Student: The target is a LytTR family DNA-binding domain-containing protein from Flavobacteriaceae.

Target sequence: MFVRSDRRMIKIDFNAIIYIESYSDYIKIHLANETITTREAISAIEAKLPKEQFIRIHRSYILSIANITSFTHEEITINNKSLPISRSYKKDVLNILEKF

Starting antibody Fv: VH: EVKLEESGGGLVQPGGSMKLSCAASGFTFSLYYYDWVRQSPEKGLEWVAEIDYLENKLAIHYAESVKGRFTVSRDDSKSSVYLQMNSLRAEDTGIYYCSGGYSNYWGQGTLVTVSA VL: QVVLTQSPGIMSASPGEKVTITCSASSSVDQMYWFQQKPGTSPKLWIYSTSNLASGVPARFRGSGSGTSYSLTISRMEAEDAATYYCQQVDEDSETFGGGTKLEIK

In silico complex, binder last:
């Protein structure tokens, strides 16, 4: 996908994305070696992502499923970082991950 | 075979009390959270309560219409969920379902009738 | 408190017709769930995460929507699809069902 960052359109490979976070009025897209920042709504980014590869767990977080190492009913661990699952997403997350 | 089975329903007068049970089998009970959902012709499906158990604490939520009157509990050693219903009202009448497995599993329901 | 309004309340469709059932939320919601219920049976999870079909659900079903507007679509009605359909949302404090849409076969 392409996102606008620093007045440039940046191509991002879906397989390079680890997780995406909403911060204030911008999005941080975390890759293995860098973070790309863009002014977009997290829901707009979510709409561009393949559903089989990514999971929305919180109003502020979208995760690459392939990079998840463990989960509970309240949080998911991805690359040694624990991120919260909000209650509004809990049923979805558990359905997707348990059936994965 | 996964199974949820509700019991304890029946006829009760307004202001009365009743305890429902939901017995689970065919899966690891402790891995899941559970919901009580009721159904009536007037209101359709109505969520009542959720109970989850994480790291020695309960996470419990109630519908506003039952808060303070209903208490949900679970006994993992018996693979069972309970709903204690107090101060029952006519509008509490309905079929009460136990749901688990993130809404994938539902019992057959137990009928609660609150009538004078 | 989020109120879900389903439309229509009752509808009929002939075999092969496209069916659309809508669910409107009083404020923005994150996801929509759909349940199918036939008379004398318990509800069945039909669609979760707005658009994911539950296990065993025919591919003719589709869920879509965002914000306050969601829909369940059947591309071609079949007799076995006659049922009542409920939408559901989950927020941080509660869960809310829509009033249901009774779908009948003509």
């Amino acid at each position: 996908m392409f996102v606008r960052s620093d007045r440039r359109m940046i191509k991002i490979d879906f397989n390079a994305i680890i997780y995406i976070e909403s911060y204030s009025d911008y999005i941080k897209i975390h890759l293995a070696n860098e973070t790309i920042t863009t002014r977009e709504a997290i829901s707009a980014i979510e709409a561009k992502l393949p559903k089989e590869q990514f999971i929305r767990i919180h109003r502020s977080y979208i995760l690459s499923i392939a990079n998840i190492t463990s989960f509970t009913h309240e949080e998911i661990t991805i690359n040694n970082k624990s991120l919260p699952i909000s209650r509004s997403y809990k049923k979805d997350v558990l359905n997707i991950l348990e059936k994965f | 075979e996964v199974k949820l089975e509700e019991s304890g329903g029946g006829l009760v007068q307004p202001g009365g009390s009743m305890k429902l049970s939901c017995a689970a089998s065919g899966f690891t009970f402790s891995l899941y959270y559970y919901d009580w959902v009721r159904q009536s012709p007037e209101k359709g499906l109505e969520w009542v309560a959720e109970i989850d158990y994480l790291e020695n604490k309960l996470a419990i939520h109630y519908a506003e219409s039952v808060k303070g009157r209903f208490t949900v509990s679970r006994d993992d050693s018996k693979s069972s969920v309970y709903l204690q219903m107090n101060s029952l009202r006519a509008e509490d009448t309905g079929i009460y379902y136990c749901s688990g497995g993130y809404s994938n599993y539902w019992g057959q329901g137990t009928l609660v009738t609150v009538s004078a | 408190q989020v109120v879900l309004t389903q439309s229509p309340g009752i509808m009929s469709a002939s075999p092969g017709e496209k069916v659309t059932i809508t669910c409107s939320a009083s404020s923005s919601v994150d996801q929509m769930y759909w349940f199918q219920q036939k008379p004398g049976t318990s509800p069945k999870l039909w669609i979760y995460s707005t658009s994911n079909l539950a296990s065993g659900v025919p591919a003719r079903f589709r869920g879509s929507g965002s914000g306050t507007s969601y829909s369940l679509t059947i591309s071609r009605m079949e007799a076995e699809d006659a049922a009542t359909y409920y939408c559901q949302q989950v927020d941080e404090d509660s869960e809310t069902f829509g009033g249901g849409t009774k779908l009948e076969i003509k």

Tutor: All structures and binding outcomes here come from computation, and none from measurement.

Student: Numbering each chain sequentially, take HC N to T at position 104 with LC E to D at position 92.

Tutor: HC N104 hydrogen-bonds to target N95. LC E92 lies against target S86 and R87 and bonds to the backbone of R87 and S88. The modelled interface deteriorates sharply, with no reliable placement of the binder. Both replacements have less reach, but their effects cannot be separated.

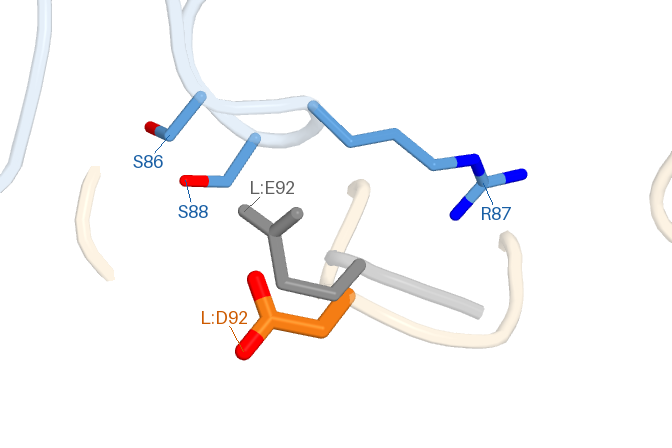
LC E to D at position 92 near target S86, R87 and S88, with the old side chain gray, the new one orange and target residues blue. Each close-up shows one of several predicted models, with close polar atoms joined by dashes; the text counts only contacts that most of the models share.

Student: What about LC V to N at position 90?

Tutor: This valine rests against target R87. The variant is predicted to bind far worse, and its pose is uncertain. A polar amide may be a poor partner for the arginine's hydrocarbon stem.

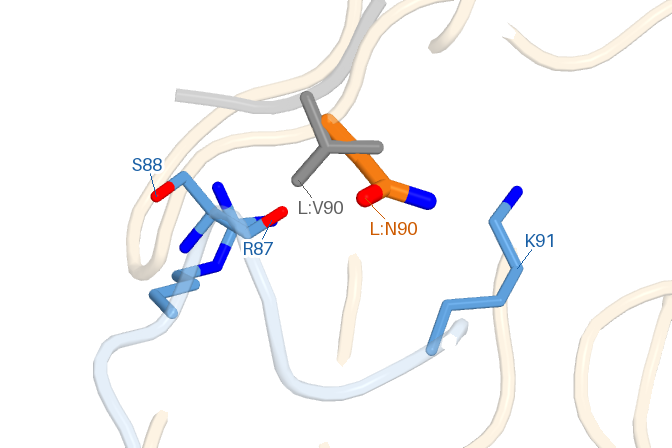
LC V to N at position 90, overlaid on the earlier pose, with target R87, S88 and K91.

Student: And HC Y to K at position 53?

Tutor: The tyrosine, in CDR-H2, has no consistent target contact. The modelled interface improves, making this the incumbent. The lysine meets target H73, HC N56, K57 and L58 engage target E74, and HC L54 lets go of it. HC E55 also stops crowding the like-charged target E75. The gain may come from the whole loop resettling.

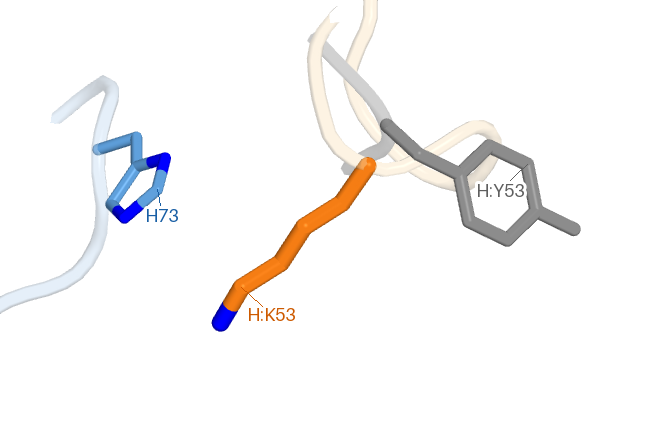
HC Y to K at position 53, with target H73.

Student: How about HC Y to F at position 102 with LC E to D at position 92?

Tutor: HC Y102, in CDR-H3, covers target L94, N95, E98 and F100, hydrogen-bonding to E98 and, through its backbone, to N95. LC E92 holds target S86 and R87. This pair is much less likely to bind, by the model. Phenylalanine loses only the E98 bond, while the aspartate hardly reaches the target. Either loss could matter.

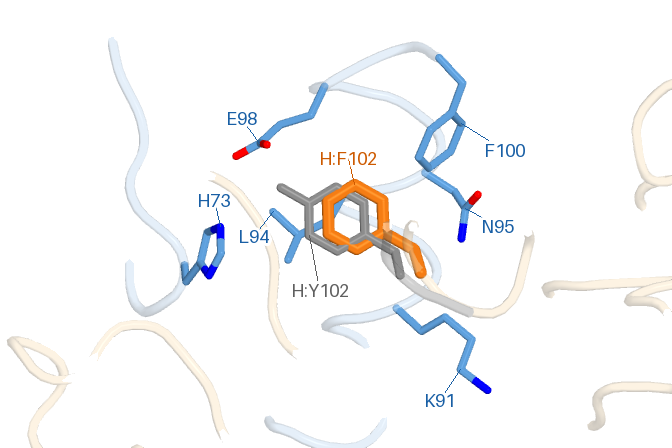
HC Y to F at position 102, with target L94, N95, E98 and F100.

Student: What does LC V to N at position 90 do in this incumbent?

Tutor: Here the valine touches both target R87 and S88. Predicted binding is again far worse, with no dependable pose, so the altered CDR-H2 does not compensate.

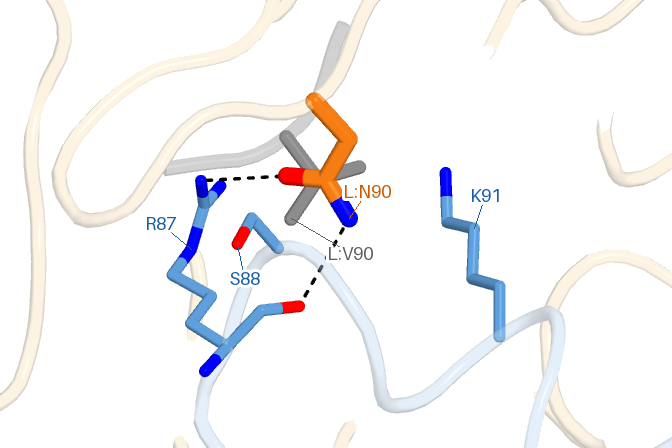
LC V to N at position 90, with target R87, S88 and K91.

Student: Suppose we take HC Y to Q at position 102.

Tutor: That replaces the residue spanning target L94, N95, E98 and F100. The modelled interface deteriorates. Glutamine keeps L94 and N95, including the backbone bond, but loses E98 and F100. A narrow side chain probably cannot cover the same surface as the ring.

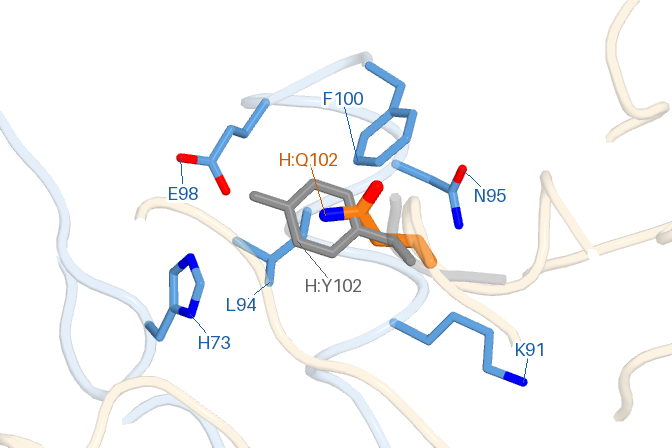
HC Y to Q at position 102, with target L94, N95, E98 and F100.

Student: What of HC E to D at position 50 with LC S to Q at position 51?

Tutor: HC E50 forms salt bridges with target R87 and K90, and LC S51 hydrogen-bonds to target K51. The variant is predicted to bind much worse and finds no convincing position. Shortening one side chain and enlarging the other could each disturb the fit.

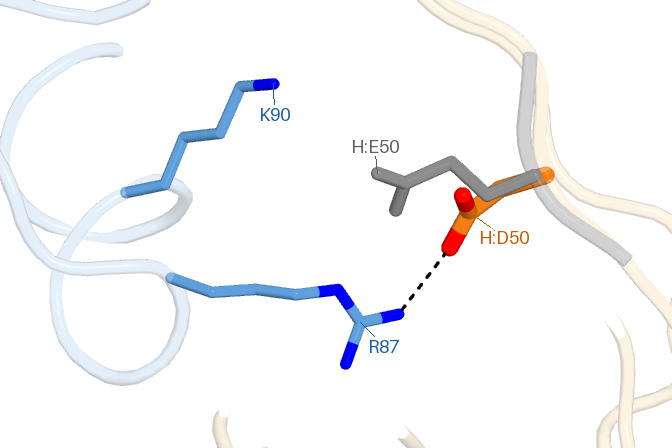
HC E to D at position 50, with target R87 and K90.

Student: And HC L to R at position 31 with LC Y to L at position 48?

Tutor: The backbone of HC L31 bonds to target H73, and LC Y48, a framework residue, leans on target N95. The pair is more likely to bind, by the model, and becomes the incumbent. The arginine keeps the H73 bond and reaches target E98, a suitable partner for its charge. The leucine fits against target K91, D92 and N95, while LC N52 takes over from LC Y33 in bonding to D92. Neither substitution can be credited alone.

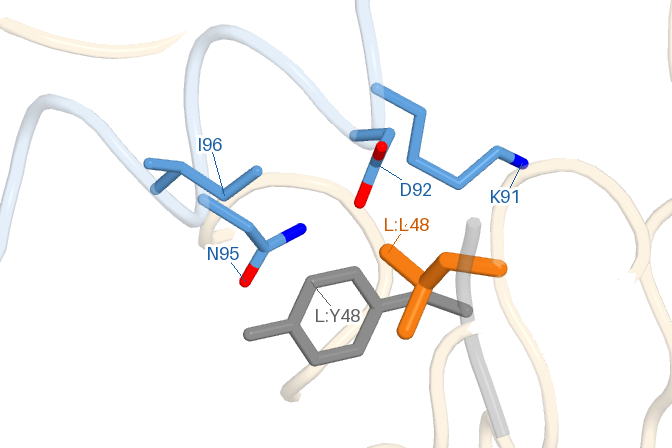
LC Y to L at position 48, with target K91, D92, N95 and I96.

Student: What happens with LC V to S at position 90 and LC E to L at position 92?

Tutor: Both CDR-L3 residues lie against target R87; the valine also touches S88, and the glutamate bonds to R87's backbone. The modelled interface deteriorates severely, leaving no trustworthy pose. Serine offers less nonpolar surface, and leucine's side chain cannot hydrogen-bond, so either may be responsible.

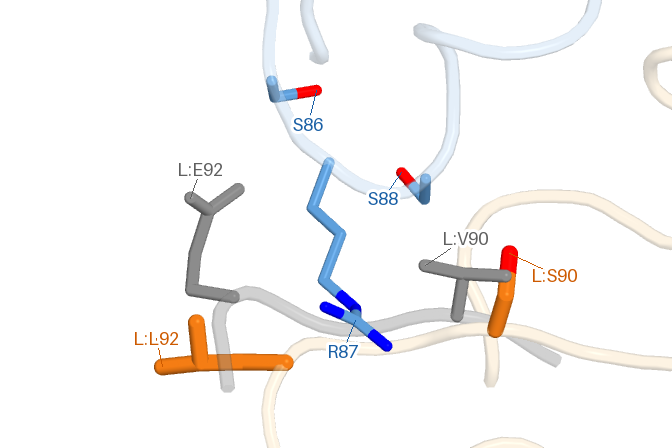
LC V to S at position 90 and E to L at position 92, with target S86, R87 and S88.

Student: Consider LC S to P at position 28 with LC V to N at position 90.

Tutor: The serine has no lasting target contact, and the valine sits against target R87 and S88. The variant is far less likely to bind, by the model. Proline makes no steady contact either. The asparagine trades packing for a backbone bond to R87, and HC Y33 loses target K90 and L94, suggesting a wider shift.

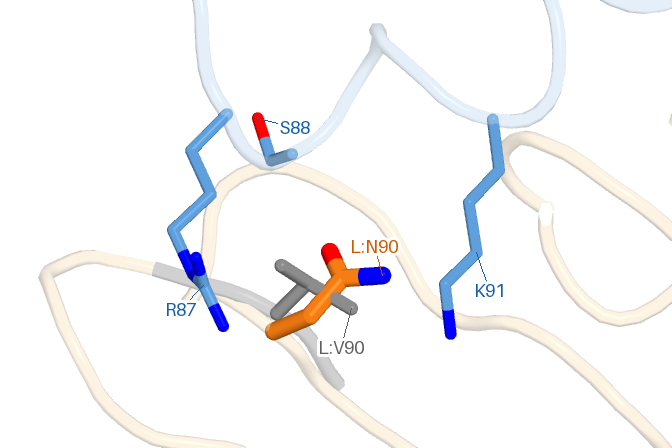
LC V to N at position 90, with target R87, S88 and K91.

Student: And LC V to N at position 90 without the proline?

Tutor: The valine's partners are still target R87 and S88. This is also predicted to bind far worse, and the pose is unresolved. The asparagine alone is enough to cause a large loss.

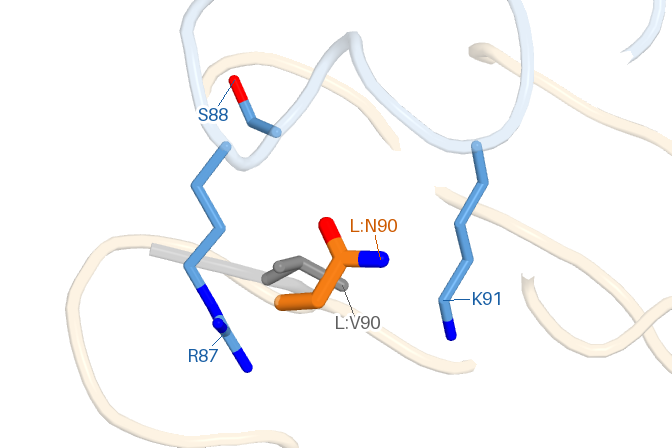
LC V to N at position 90, with target R87, S88 and K91.

Student: How does HC S to T at position 103 fare?

Tutor: This serine nestles against target K91 and hydrogen-bonds to it. The modelled interface deteriorates greatly. Threonine holds no steady contact, and neighbouring HC Y102 and N104 lose their bonds to target N95. The extra methyl group probably displaces a closely fitted loop.

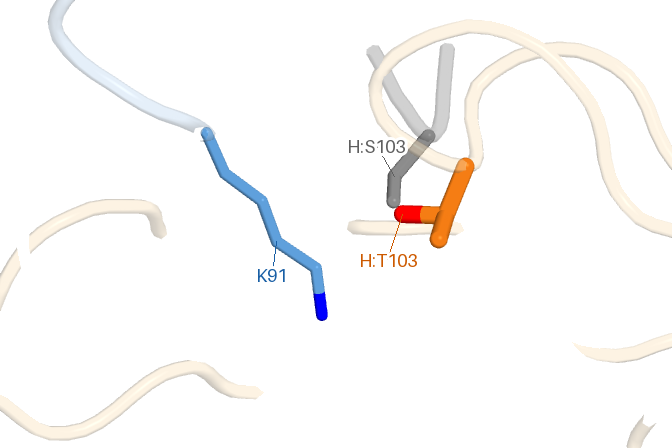
HC S to T at position 103, with target K91.

Student: What about HC Y to F at position 32?

Tutor: The tyrosine touches target E98 and hydrogen-bonds to it. Predicted binding is about the same, so the incumbent stays. Phenylalanine contacts target F100 instead, which may offset the lost bond.

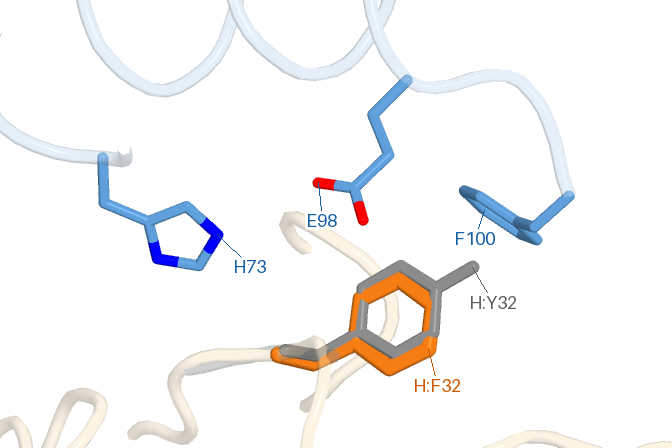
HC Y to F at position 32, with target H73, E98 and F100.

Student: And HC E to D at position 50 by itself?

Tutor: In the incumbent, the glutamate forms a salt bridge with target R87. The variant is predicted to bind much worse. Aspartate keeps the bridge, but HC D52 ends up near the like-charged target E74, and HC K57 loses its bond there. Holding R87 with a shorter side chain may pull other contacts out of line.

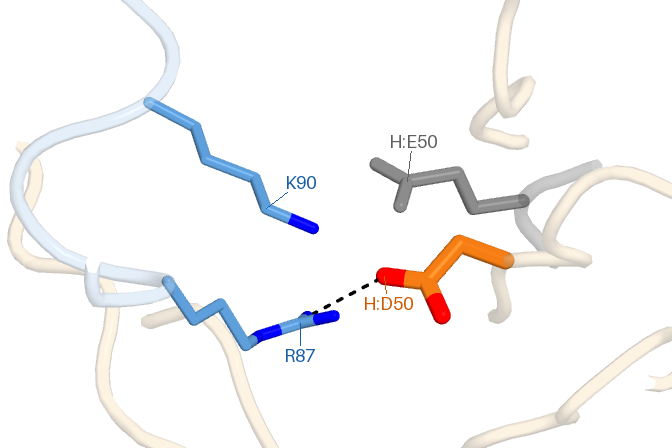
HC E to D at position 50, with target R87 and K90.

Student: What does LC E to M at position 92 do?

Tutor: The glutamate lies along target R87 and bonds to its backbone. The modelled interface deteriorates markedly. Methionine only grazes R87, and LC E95 loses packing there too. With the aspartate and leucine variants, this suggests that both length and a carboxylate matter.

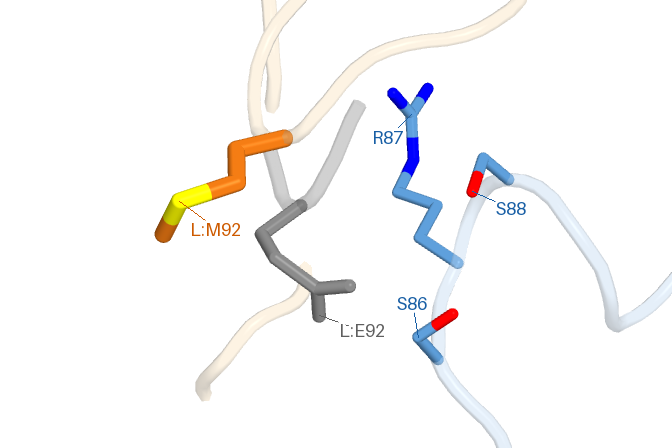
LC E to M at position 92, with target S86, R87 and S88.

Student: How about HC E to K at position 55?

Tutor: This glutamate has no regular partner on the target. The variant is predicted to bind better and becomes the incumbent. The lysine has no partner either, but HC K57 swaps its backbone bond to target E74 for a salt bridge, and HC L54 returns to E74, while HC K53 leaves target H73. The effect looks indirect: a more positive loop may suit the acidic target E74 and E75.

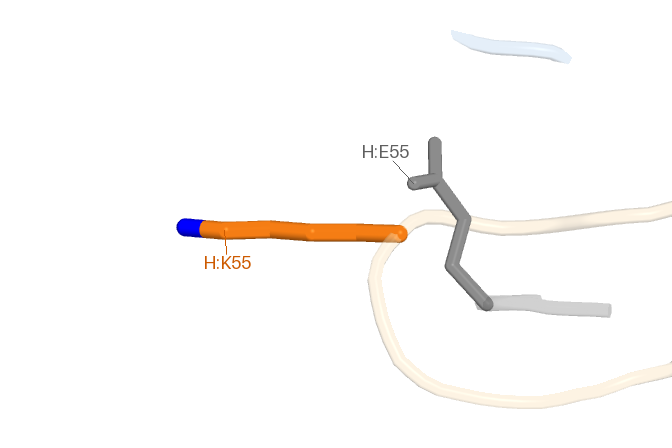
HC E to K at position 55, with no target residue close enough to draw.

Student: And HC Y to E at position 102 with LC V to T at position 90?

Tutor: The tyrosine covers target L94, N95 and E98, and the valine meets target R87 and S88. By the model, the pair is much less likely to bind. The glutamate keeps L94 and the backbone bond to N95 but puts negative charge beside E98, and HC R31 loses its salt bridge there. Threonine scarcely contacts R87 or S88. Both substitutions plausibly contribute.

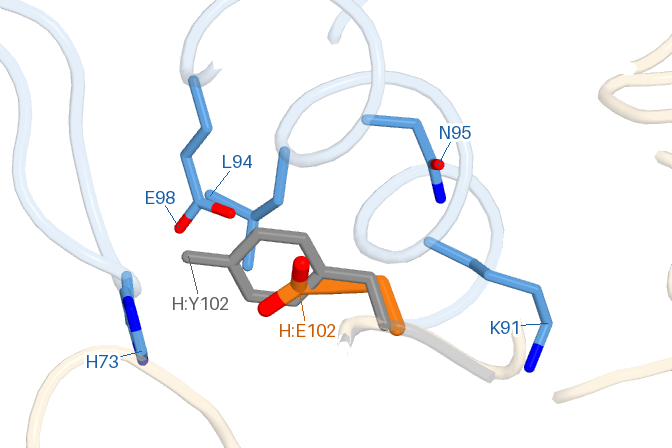
HC Y to E at position 102, with target L94, N95 and E98.

Student: Which design comes out best overall?

Tutor: The one carrying HC L to R at position 31, Y to K at position 53 and E to K at position 55, plus LC Y to L at position 48. It is predicted to bind far better than the start, with a confidently modelled interface.

Its sequence: VH: EVKLEESGGGLVQPGGSMKLSCAASGFTFSRYYYDWVRQSPEKGLEWVAEIDKLKNKLAIHYAESVKGRFTVSRDDSKSSVYLQMNSLRAEDTGIYYCSGGYSNYWGQGTLVTVSA VL: QVVLTQSPGIMSASPGEKVTITCSASSSVDQMYWFQQKPGTSPKLWILSTSNLASGVPARFRGSGSGTSYSLTISRMEAEDAATYYCQQVDEDSETFGGGTKLEIK

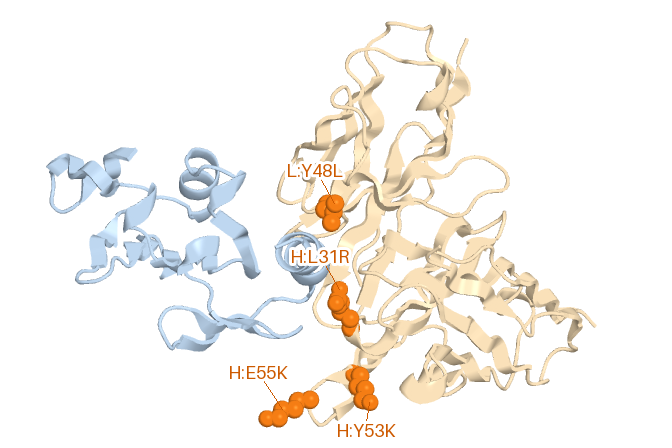
The whole final complex, with the target pale blue, the binder pale orange and side chains that differ from the start as orange spheres.

Student: What does this target want from a binder?

Tutor: The predictions favor a close fit around target R87: full-length glutamates at HC 50 and LC 92, with nonpolar valine at LC 90. LC E95 adds another salt bridge, though it is never varied. Along the target helix, they favor a small serine at HC 103 against K91 and a broad tyrosine at HC 102 across L94, N95 and E98. HC 32 tolerates either tyrosine or phenylalanine.

The modelled gains lie around that core: lysines at HC 53 and 55, in the loop facing target H73 and E74, and, as a pair, arginine at HC 31 by target E98 with leucine at LC 48.

The predictions argue against shortening the glutamates that hold R87, making LC 92 nonpolar or LC 90 polar, adding bulk at HC 103, removing the ring at HC 102, and probably placing acidic side chains near target E74, E75 or E98.